# Interface mutations in a minibinder against YceI

The target is the polyisoprenoid-binding protein YceI from *Ornithinimicrobium cerasi*.

Target sequence: MTLFDPSMSGEWRFDPAHTRVGFSARHAMVTTVRGTFKEVSGVIRVDAEEVSRSSVEVVIQAASVDTYNAQRDEHLRSVDFFDVETYPEIRFVSSTVDEVEEDNFMVVGDLTIKSTTKQVAIPIALLGIQRDPMGNLRAGFEATRRLNRKEFGLHWNMPLDKGGVLVSEKVSLEFEISAIKTEDADQAS

Starting minibinder: MSEKEKKLEKLIEKLKTSKDKKPVLEEILEIAKKNPELLDKPYDLGPADFGKEETKISYKFIKENQ

Here is the predicted structure of the unmutated complex.
């Protein structure tokens, strides 16, 4: 079963229970800070007849950042970094989808963090499609993209003696996506 | 601004107007490979006119430099 079998056309939504959006960056030049965003949603619209007409939209709640350090997470939410009171969402909206080789795609789209929107290219792999035990049609995707946080105005403004996070300019974004094909019929009855 | 960064900016402008984008893209990516702080720019600055070959080149470069 392939993603571009005609029966695969339609809307696929991220399953938050099996989707992980993570990141990593260097801290103080000697360690790696790793974390996740715990609140992520997304929609993939598949056009099996014409792959280039397919689209992806992802919404990440910036306040859901979790680096397993409450003081650091409070810092990341503050005006010194994500400023989640002003900019609650991180968004990606695709503009093109191209199959580069079997099960491997290049998705180009607009990534918005805070007040900055930049076009980025993200290589994405389809890991497989199968029916789960609950009868849902499920697709797995994996993507990794390294970005420069300064392109999005993510500067560190805290004095060093306040226990702030000193992170590298390069940040790796990591996506492990499980998406479920939605049905046309009303399922809430 | 470094000499490498200035050269990259000129090549990016050239990429926008080139009919044959492949050799320009390859030169941009060679500079970015040697200067990792510039890695995030080449594909993002001109994808509207990328054909199949340019997309594949960018894909491979990004995968190899993650």
């Amino acid at each position: 079963m392939t993603l571009f079998d005609p029966s695969m056309s339609g809307e696929w939504r991220f399953d938050p229970a099996h989707t992980r959006v993570g990141f990593s960056a260097r801290h103080a030049m000697v360690t790696t800070v790793r974390g996740t965003f715990k609140e992520v949603s997304g929609v993939i619209r598949v056009d099996a007849e014409e792959v280039s007409r397919s689209s992806v939209e992802v919404v990440i709640q910036a306040a859901s950042v979790d680096t397993y350090n409450a003081q650091r997470d409070e810092h990341l939410r503050s005006v010194d970094f994500f400023d989640v009171e002003t900019y609650p969402e991180i968004r990606f909206v695709s503009s093109t989808v191209d199959e580069v080789e079997e099960d491997n795609f290049m998705v180009v789209g607009d990534l918005t963090i805070k007040s900055t929107t930049k076009q980025v290219a993200i290589p994405i792999a389809l890991l497989g499609i199968q029916r789960d035990p609950m009868g849902n049609l499920r697709a797995g995707f994996e993507a990794t993209r390294r970005l420069n946080r300064k392109e999005f105005g993510l500067h560190w403004n805290m004095p060093l003696d306040k226990g702030g996070v000193l992170v590298s300019e390069k940040v790796s974004l990591e996506f492990e996506i499980s998406a479920i094909k939605t049905e046309d019929a009303d399922q809430a009855s | 601004m470094s000499e490498k960064e200035k050269k990259l900016e000129k090549l990016i402008e050239k990429l926008k107007t080139s009919k044959d984008k492949k050799p320009v893209l390859e030169e941009i990516l060679e500079i970015a490979k040697k200067n990792p702080e510039l890695l995030d720019k080449p594909y993002d600055l001109g994808p509207a006119d990328f054909g199949k070959e340019e997309t594949k080149i960018s894909y491979k470069f990004i995968k190899e430099n993650q």

All structures and outcomes here reflect how a prediction model sees the interface, rather than laboratory measurement.

## Helix 3, helix 4 and the connecting loop

The first candidate mutates the binder's proline 42 to valine and proline 47 to alanine, and is predicted to improve binding greatly. Position 42, in helix 3, has no stable target contact in either form. In the loop, Ala47 rests against target Gln119, which the proline only grazed. Binder Tyr43 also gains packing against target Arg145, and binder Asp44 forms a salt bridge with it. Removing the prolines may let the backbone settle, though their contributions cannot be separated. This candidate becomes the incumbent, the design on which further mutations are made.

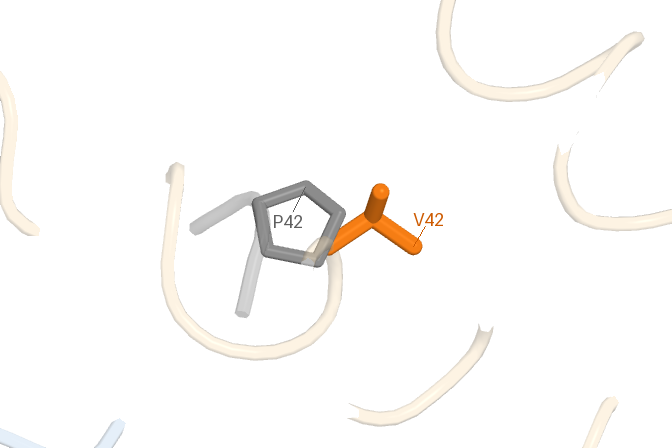
Proline 42 to valine, with no target residue near enough to draw; close-ups show old side chains in gray, new ones in orange and target residues in blue. Each close-up shows one of several predicted models, with close polar atoms joined by dashes; only those that persist from model to model count as bonds in the text.

Mutating lysine 14 to glutamate and isoleucine 62 to methionine is expected to reduce affinity. Position 14 has no lasting contact, and Met62, in helix 4, meets target Met106 and Pro123 as isoleucine did. The cost may lie elsewhere, since binder Gln66 loses its hydrogen bond to the backbone of target Arg146.

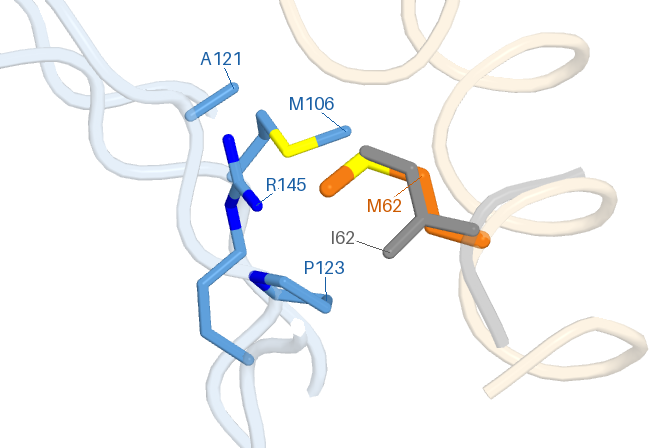
Isoleucine 62 to methionine, with target Met106, Ala121, Pro123 and Arg145.

Pairing leucine 38 to phenylalanine with isoleucine 62 to methionine is also predicted to impair binding. Neither residue at 38 engages the target steadily, and methionine finds no new partner. Binder Gln66 shifts its packing from target Arg145 to Thr144, but the contacts offer no clear explanation.

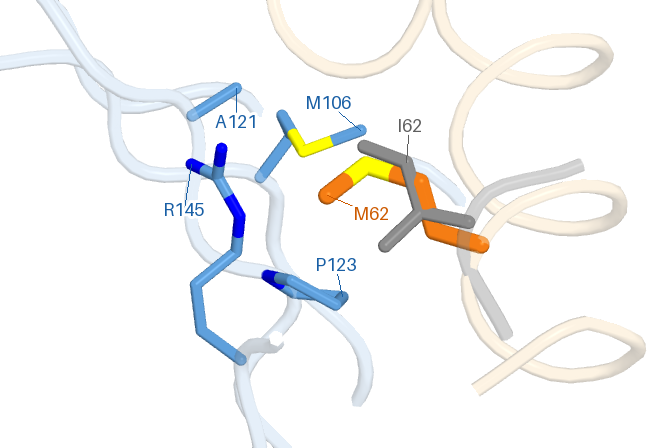
Isoleucine 62 to methionine, beside target Met106, Ala121, Pro123 and Arg145.

With aspartate 44 to serine and glycine 46 to serine, the next candidate is expected to reduce affinity sharply. Asp44 had paired with target Arg145 and hydrogen-bonded to the backbone of target Ala121. Serine cannot supply that salt bridge, and replacing glycine may restrict the loop, but the binder's placement is too uncertain to confirm either cause.

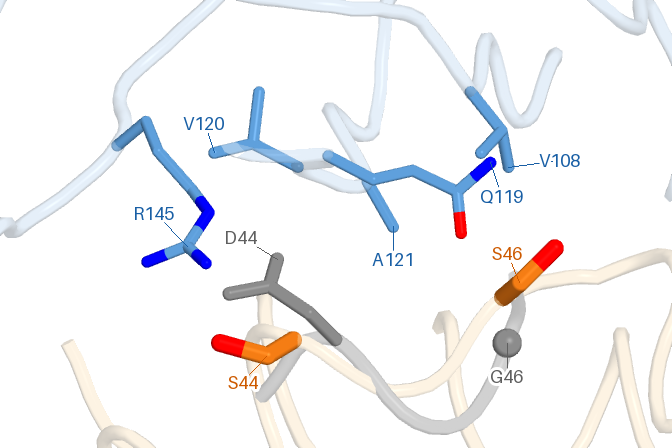
Aspartate 44 to serine and glycine 46 to serine, with target Val108, Gln119, Val120, Ala121 and Arg145.

Tyrosine 59 to phenylalanine, together with isoleucine 62 to leucine, is predicted to impair binding. Phe59 still lies against target Val100, Asn104, Phe105 and Pro123, but lacks the hydrogen bond to Asn104. New contacts, from Phe59 to target Met106 and from Leu62 to target Ala121, apparently do not compensate.

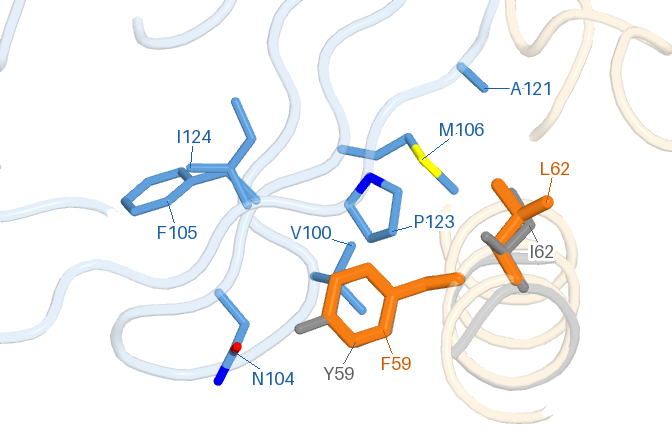
Tyrosine 59 to phenylalanine and isoleucine 62 to leucine, with target Val100, Asn104, Met106, Ala121 and Pro123.

Another candidate combines aspartate 40 to glutamine, aspartate 44 to glutamate, tyrosine 59 to phenylalanine and asparagine 65 to threonine. It is predicted to impair binding severely, and no reliable arrangement emerges. In the incumbent, Asp40 hydrogen-bonds to target Asn148 and pairs with target Lys170, so polar contacts at 40, 44 and 59 may all be disturbed at once.

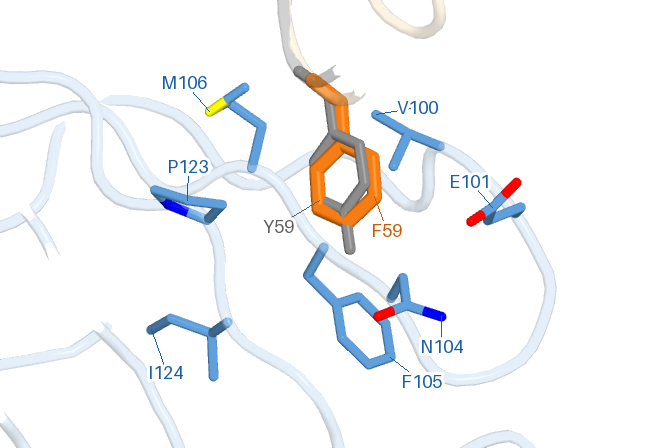
Tyrosine 59 to phenylalanine, among target Val100, Asn104, Phe105, Met106 and Pro123.

Changing aspartate 40 to glutamate and isoleucine 62 to phenylalanine is expected to reduce affinity greatly. The complex is again too uncertain to interpret. Glutamate preserves the charge but may overshoot target Asn148, while phenylalanine may be too bulky beside target Met106 and Pro123.

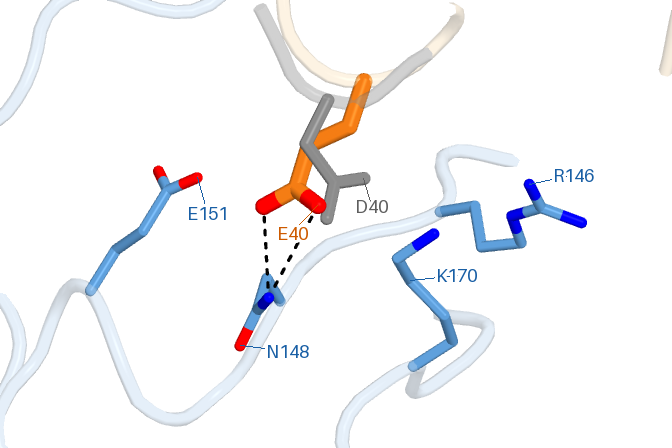
Aspartate 40 to glutamate, with target Arg146, Asn148, Glu151 and Lys170.

## Around target Gln119 and Arg145

Aspartate 44 to tyrosine and glutamine 66 to tyrosine are together predicted to impair binding. Tyr44 contacts target Gln119 but gives up the salt bridge to Arg145. Tyr66 leans on target Arg146 without glutamine's hydrogen bonds to the backbone of Thr144 and Arg146. Ring packing seems a poor exchange for these polar interactions.

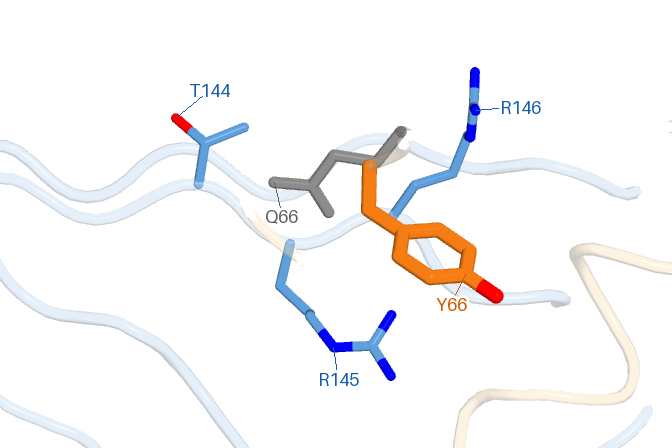
Glutamine 66 to tyrosine, with target Thr144, Arg145 and Arg146.

A candidate carrying proline 36 to alanine and alanine 47 to leucine is expected to reduce affinity. Position 36 only brushes target Lys170 either way. Leu47 leaves target Gln119 for Val108 and Ala121, a chemically reasonable match that does not explain the decline.

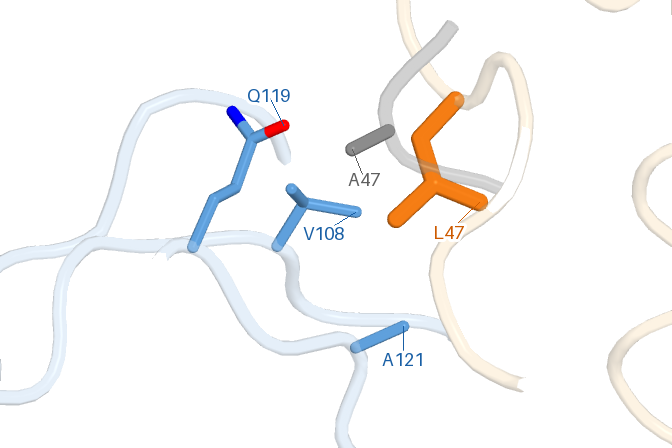
Alanine 47 to leucine, with target Val108, Gln119 and Ala121.

The combination of glutamate 26 to glutamine, aspartate 44 to asparagine, glycine 46 to proline and serine 58 to tyrosine is expected to enhance affinity. Tyr58 covers target Met106 and Ala121, where serine hardly reached Met106. Asn44 trades the aspartate's contacts for a hydrogen bond to target Glu151, a partner better suited to a neutral amide than to an acid. Pro46 skims target Gln119, and Gln26 has no stable contact. The added packing and new hydrogen bond are plausible contributors, and all four mutations pass into the new incumbent.

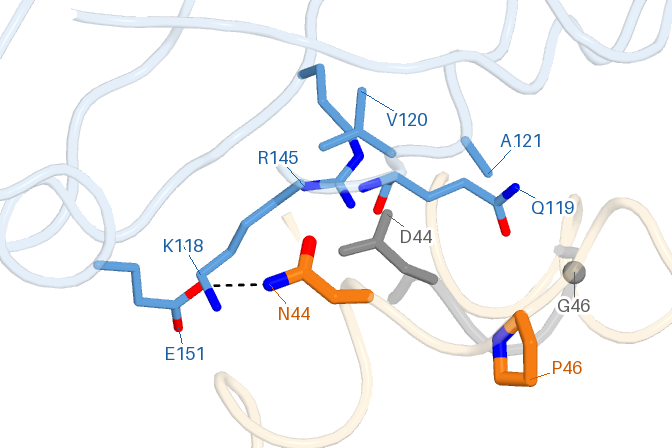
Aspartate 44 to asparagine and glycine 46 to proline, with target Gln119, Val120, Ala121, Arg145 and Glu151.

## The target's Met106 and Arg146 patches

On this background, aspartate 40 to asparagine with tyrosine 58 to valine is predicted to impair binding greatly. The binder cannot be placed with confidence. The mutations remove a charge beside target Asn148 and the ring over target Met106, and either loss could matter.

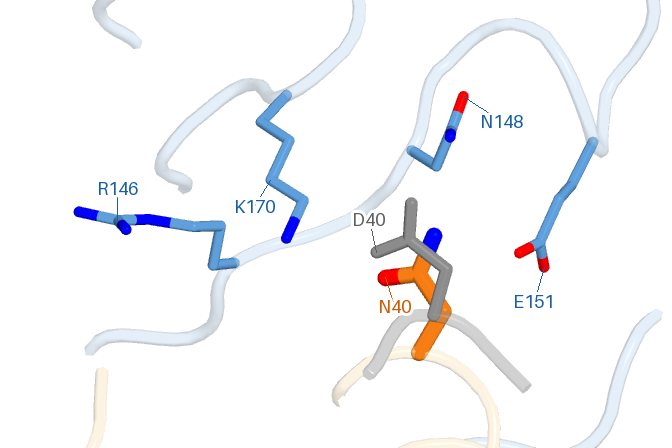
Aspartate 40 to asparagine, with target Arg146, Asn148, Glu151 and Lys170.

The next candidate revisits leucine 38 to phenylalanine and isoleucine 62 to methionine, and is predicted to improve binding. Met62 retains target Met106, Ala121 and Pro123 and now extends to Arg145. Phe38 still has no steady partner, but its neighbours Leu39 and Asp40 engage target Arg146, through packing and a salt bridge respectively. Since the same pair was unfavourable earlier, its value appears to depend on the mutations adopted in between. Both are kept in the new incumbent.

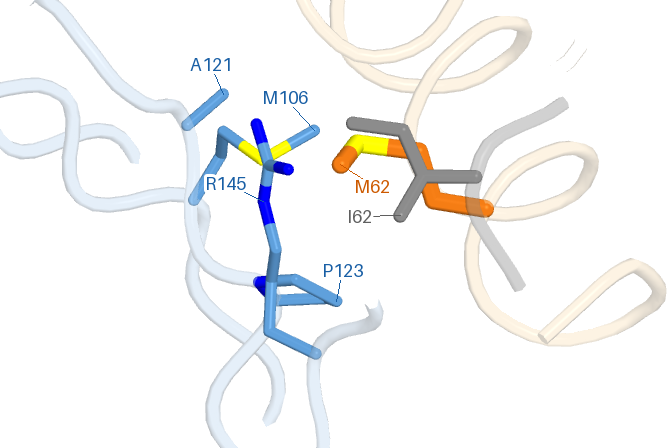
Isoleucine 62 to methionine, near target Met106, Ala121, Pro123 and Arg145.

Mutating leucine 39 to glutamate, alanine 47 to tyrosine, alanine 48 to threonine and glutamine 66 to tyrosine is expected to reduce affinity. Glu39 forms salt bridges with target Arg146 and Lys170, while binder Asp40 switches from Arg146 to Lys170. Tyr47 gains packing around target Val108 as Thr48 withdraws from it. Tyr66 loses all of glutamine's hydrogen bonds, which may help outweigh the gains.

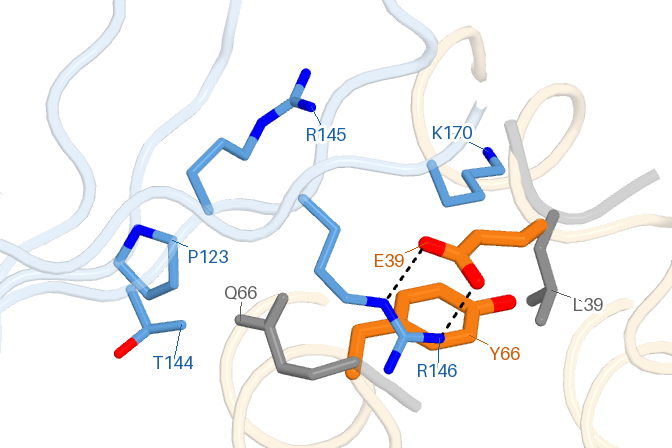
Glutamine 66 to tyrosine and leucine 39 to glutamate, with target Thr144, Arg145, Arg146 and Lys170.

Tyrosine 59 to phenylalanine with glutamine 66 to arginine is predicted to impair binding. Phe59 preserves the ring's packing but not the hydrogen bond to target Asn104, and Arg66 keeps only a contact with target Thr144. Both sites lose hydrogen bonds, and a positive charge may sit poorly near target Arg145 and Arg146.

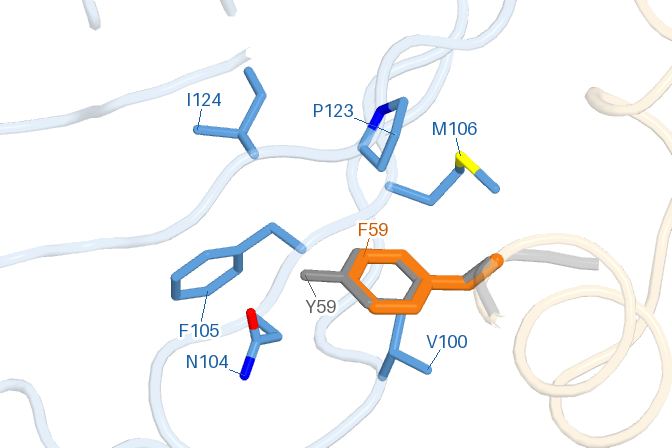
Tyrosine 59 to phenylalanine, with target Val100, Asn104, Phe105, Met106 and Pro123.

A candidate joining leucine 39 to glutamate and tyrosine 58 to lysine is expected to reduce affinity substantially. Glu39 again pairs with target Arg146 and Lys170, while binder Asp40 abandons target Arg146 and Asn148 for Arg145. Lys58 scarcely reaches target Met106. Competition between adjacent acids and lost aromatic packing are both possible causes.

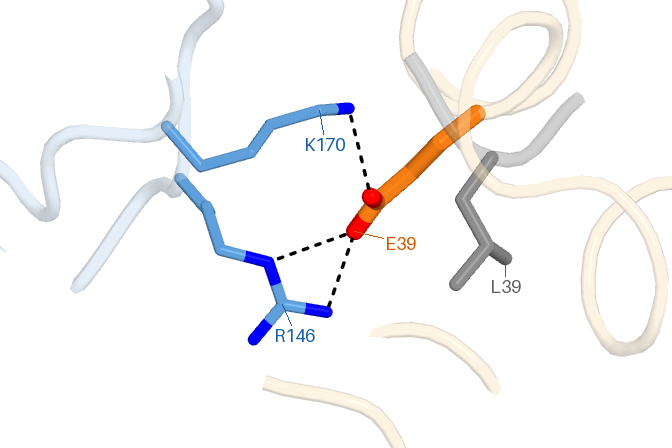
Leucine 39 to glutamate, with target Arg146 and Lys170.

Together, lysine 56 to arginine, tyrosine 58 to phenylalanine, tyrosine 59 to glutamate and lysine 63 to arginine are predicted to impair binding. Arg56 and Phe58 maintain contact with target Val100 and Met106 respectively, whereas Arg63 loosens from target Pro123. Glu59 loses target Asn104 and Phe105 and puts a charge on a largely nonpolar surface, probably at some cost.

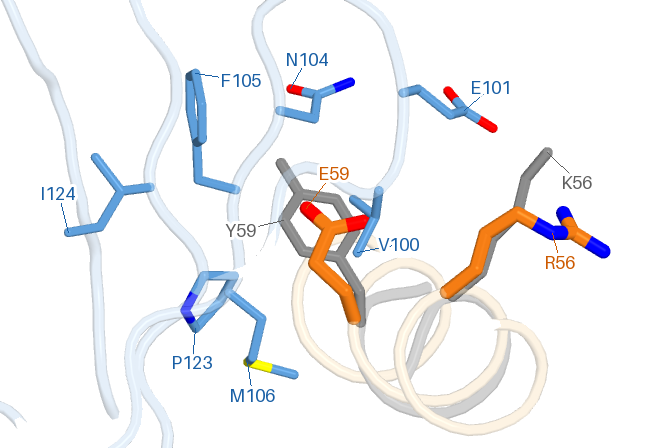
Tyrosine 59 to glutamate and lysine 56 to arginine, with target Val100, Asn104, Phe105, Met106 and Pro123.

Introducing leucine 39 to tyrosine, aspartate 40 to phenylalanine, tyrosine 43 to tryptophan and lysine 56 to isoleucine is expected to reduce affinity sharply. Trp43 and Ile56 stay on target Arg145 and Val100 respectively, but Tyr39 only grazes target Arg146. Phe40 lies against target Leu147, Asn148 and Lys170 without the aspartate's salt bridge or hydrogen bond, and binder Gln66 also loses hydrogen bonds. Aromatic bulk again seems unable to replace polar contacts here.

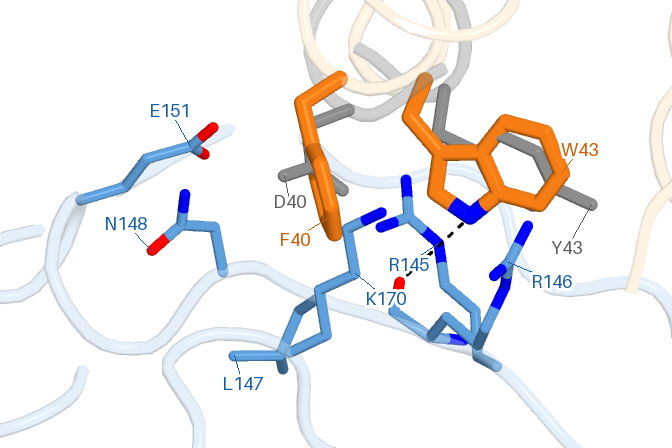
Aspartate 40 to phenylalanine and tyrosine 43 to tryptophan, with target Arg145, Arg146, Leu147, Asn148 and Lys170.

## The interface as a whole

The best design carries Gln26, Phe38, Val42, Asn44, Pro46, Ala47, Tyr58 and Met62. These mutations are predicted to improve binding greatly over the starting design, and the interface is modelled with confidence.

Final minibinder: MSEKEKKLEKLIEKLKTSKDKKPVLQEILEIAKKNPEFLDKVYNLPAADFGKEETKIYYKFMKENQ

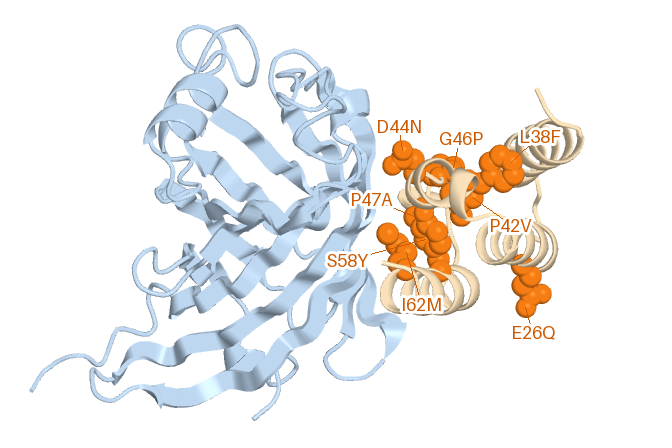
The final complex, with the target in pale blue, the binder in pale orange and side chains that differ from the start as orange spheres.

The predictions favor a binder whose helix 4 covers target Val100, Met106 and Pro123. This calls for an aromatic ring at 58, a tyrosine at 59 that also hydrogen-bonds to target Asn104, and a flexible or branched nonpolar residue at 62, with methionine favored only in the later background alongside Phe38. In helix 3 and the loop, they favor Val42 and Ala47 together over prolines.

On the polar side, they favor leucine at 39 against target Arg146, aspartate at 40 for target Arg146 and Asn148, and tyrosine at 43 along target Arg145. Position 44 suits a short hydrogen-bonding residue such as asparagine, and 66 a glutamine that bonds to the target backbone. Every candidate replacing Asp40 is predicted to bind much more weakly, although each carries other mutations too. The predictions argue against adding a neighbouring acid at 39, removing the hydroxyl of Tyr59, or trading established hydrogen bonds for larger side chains.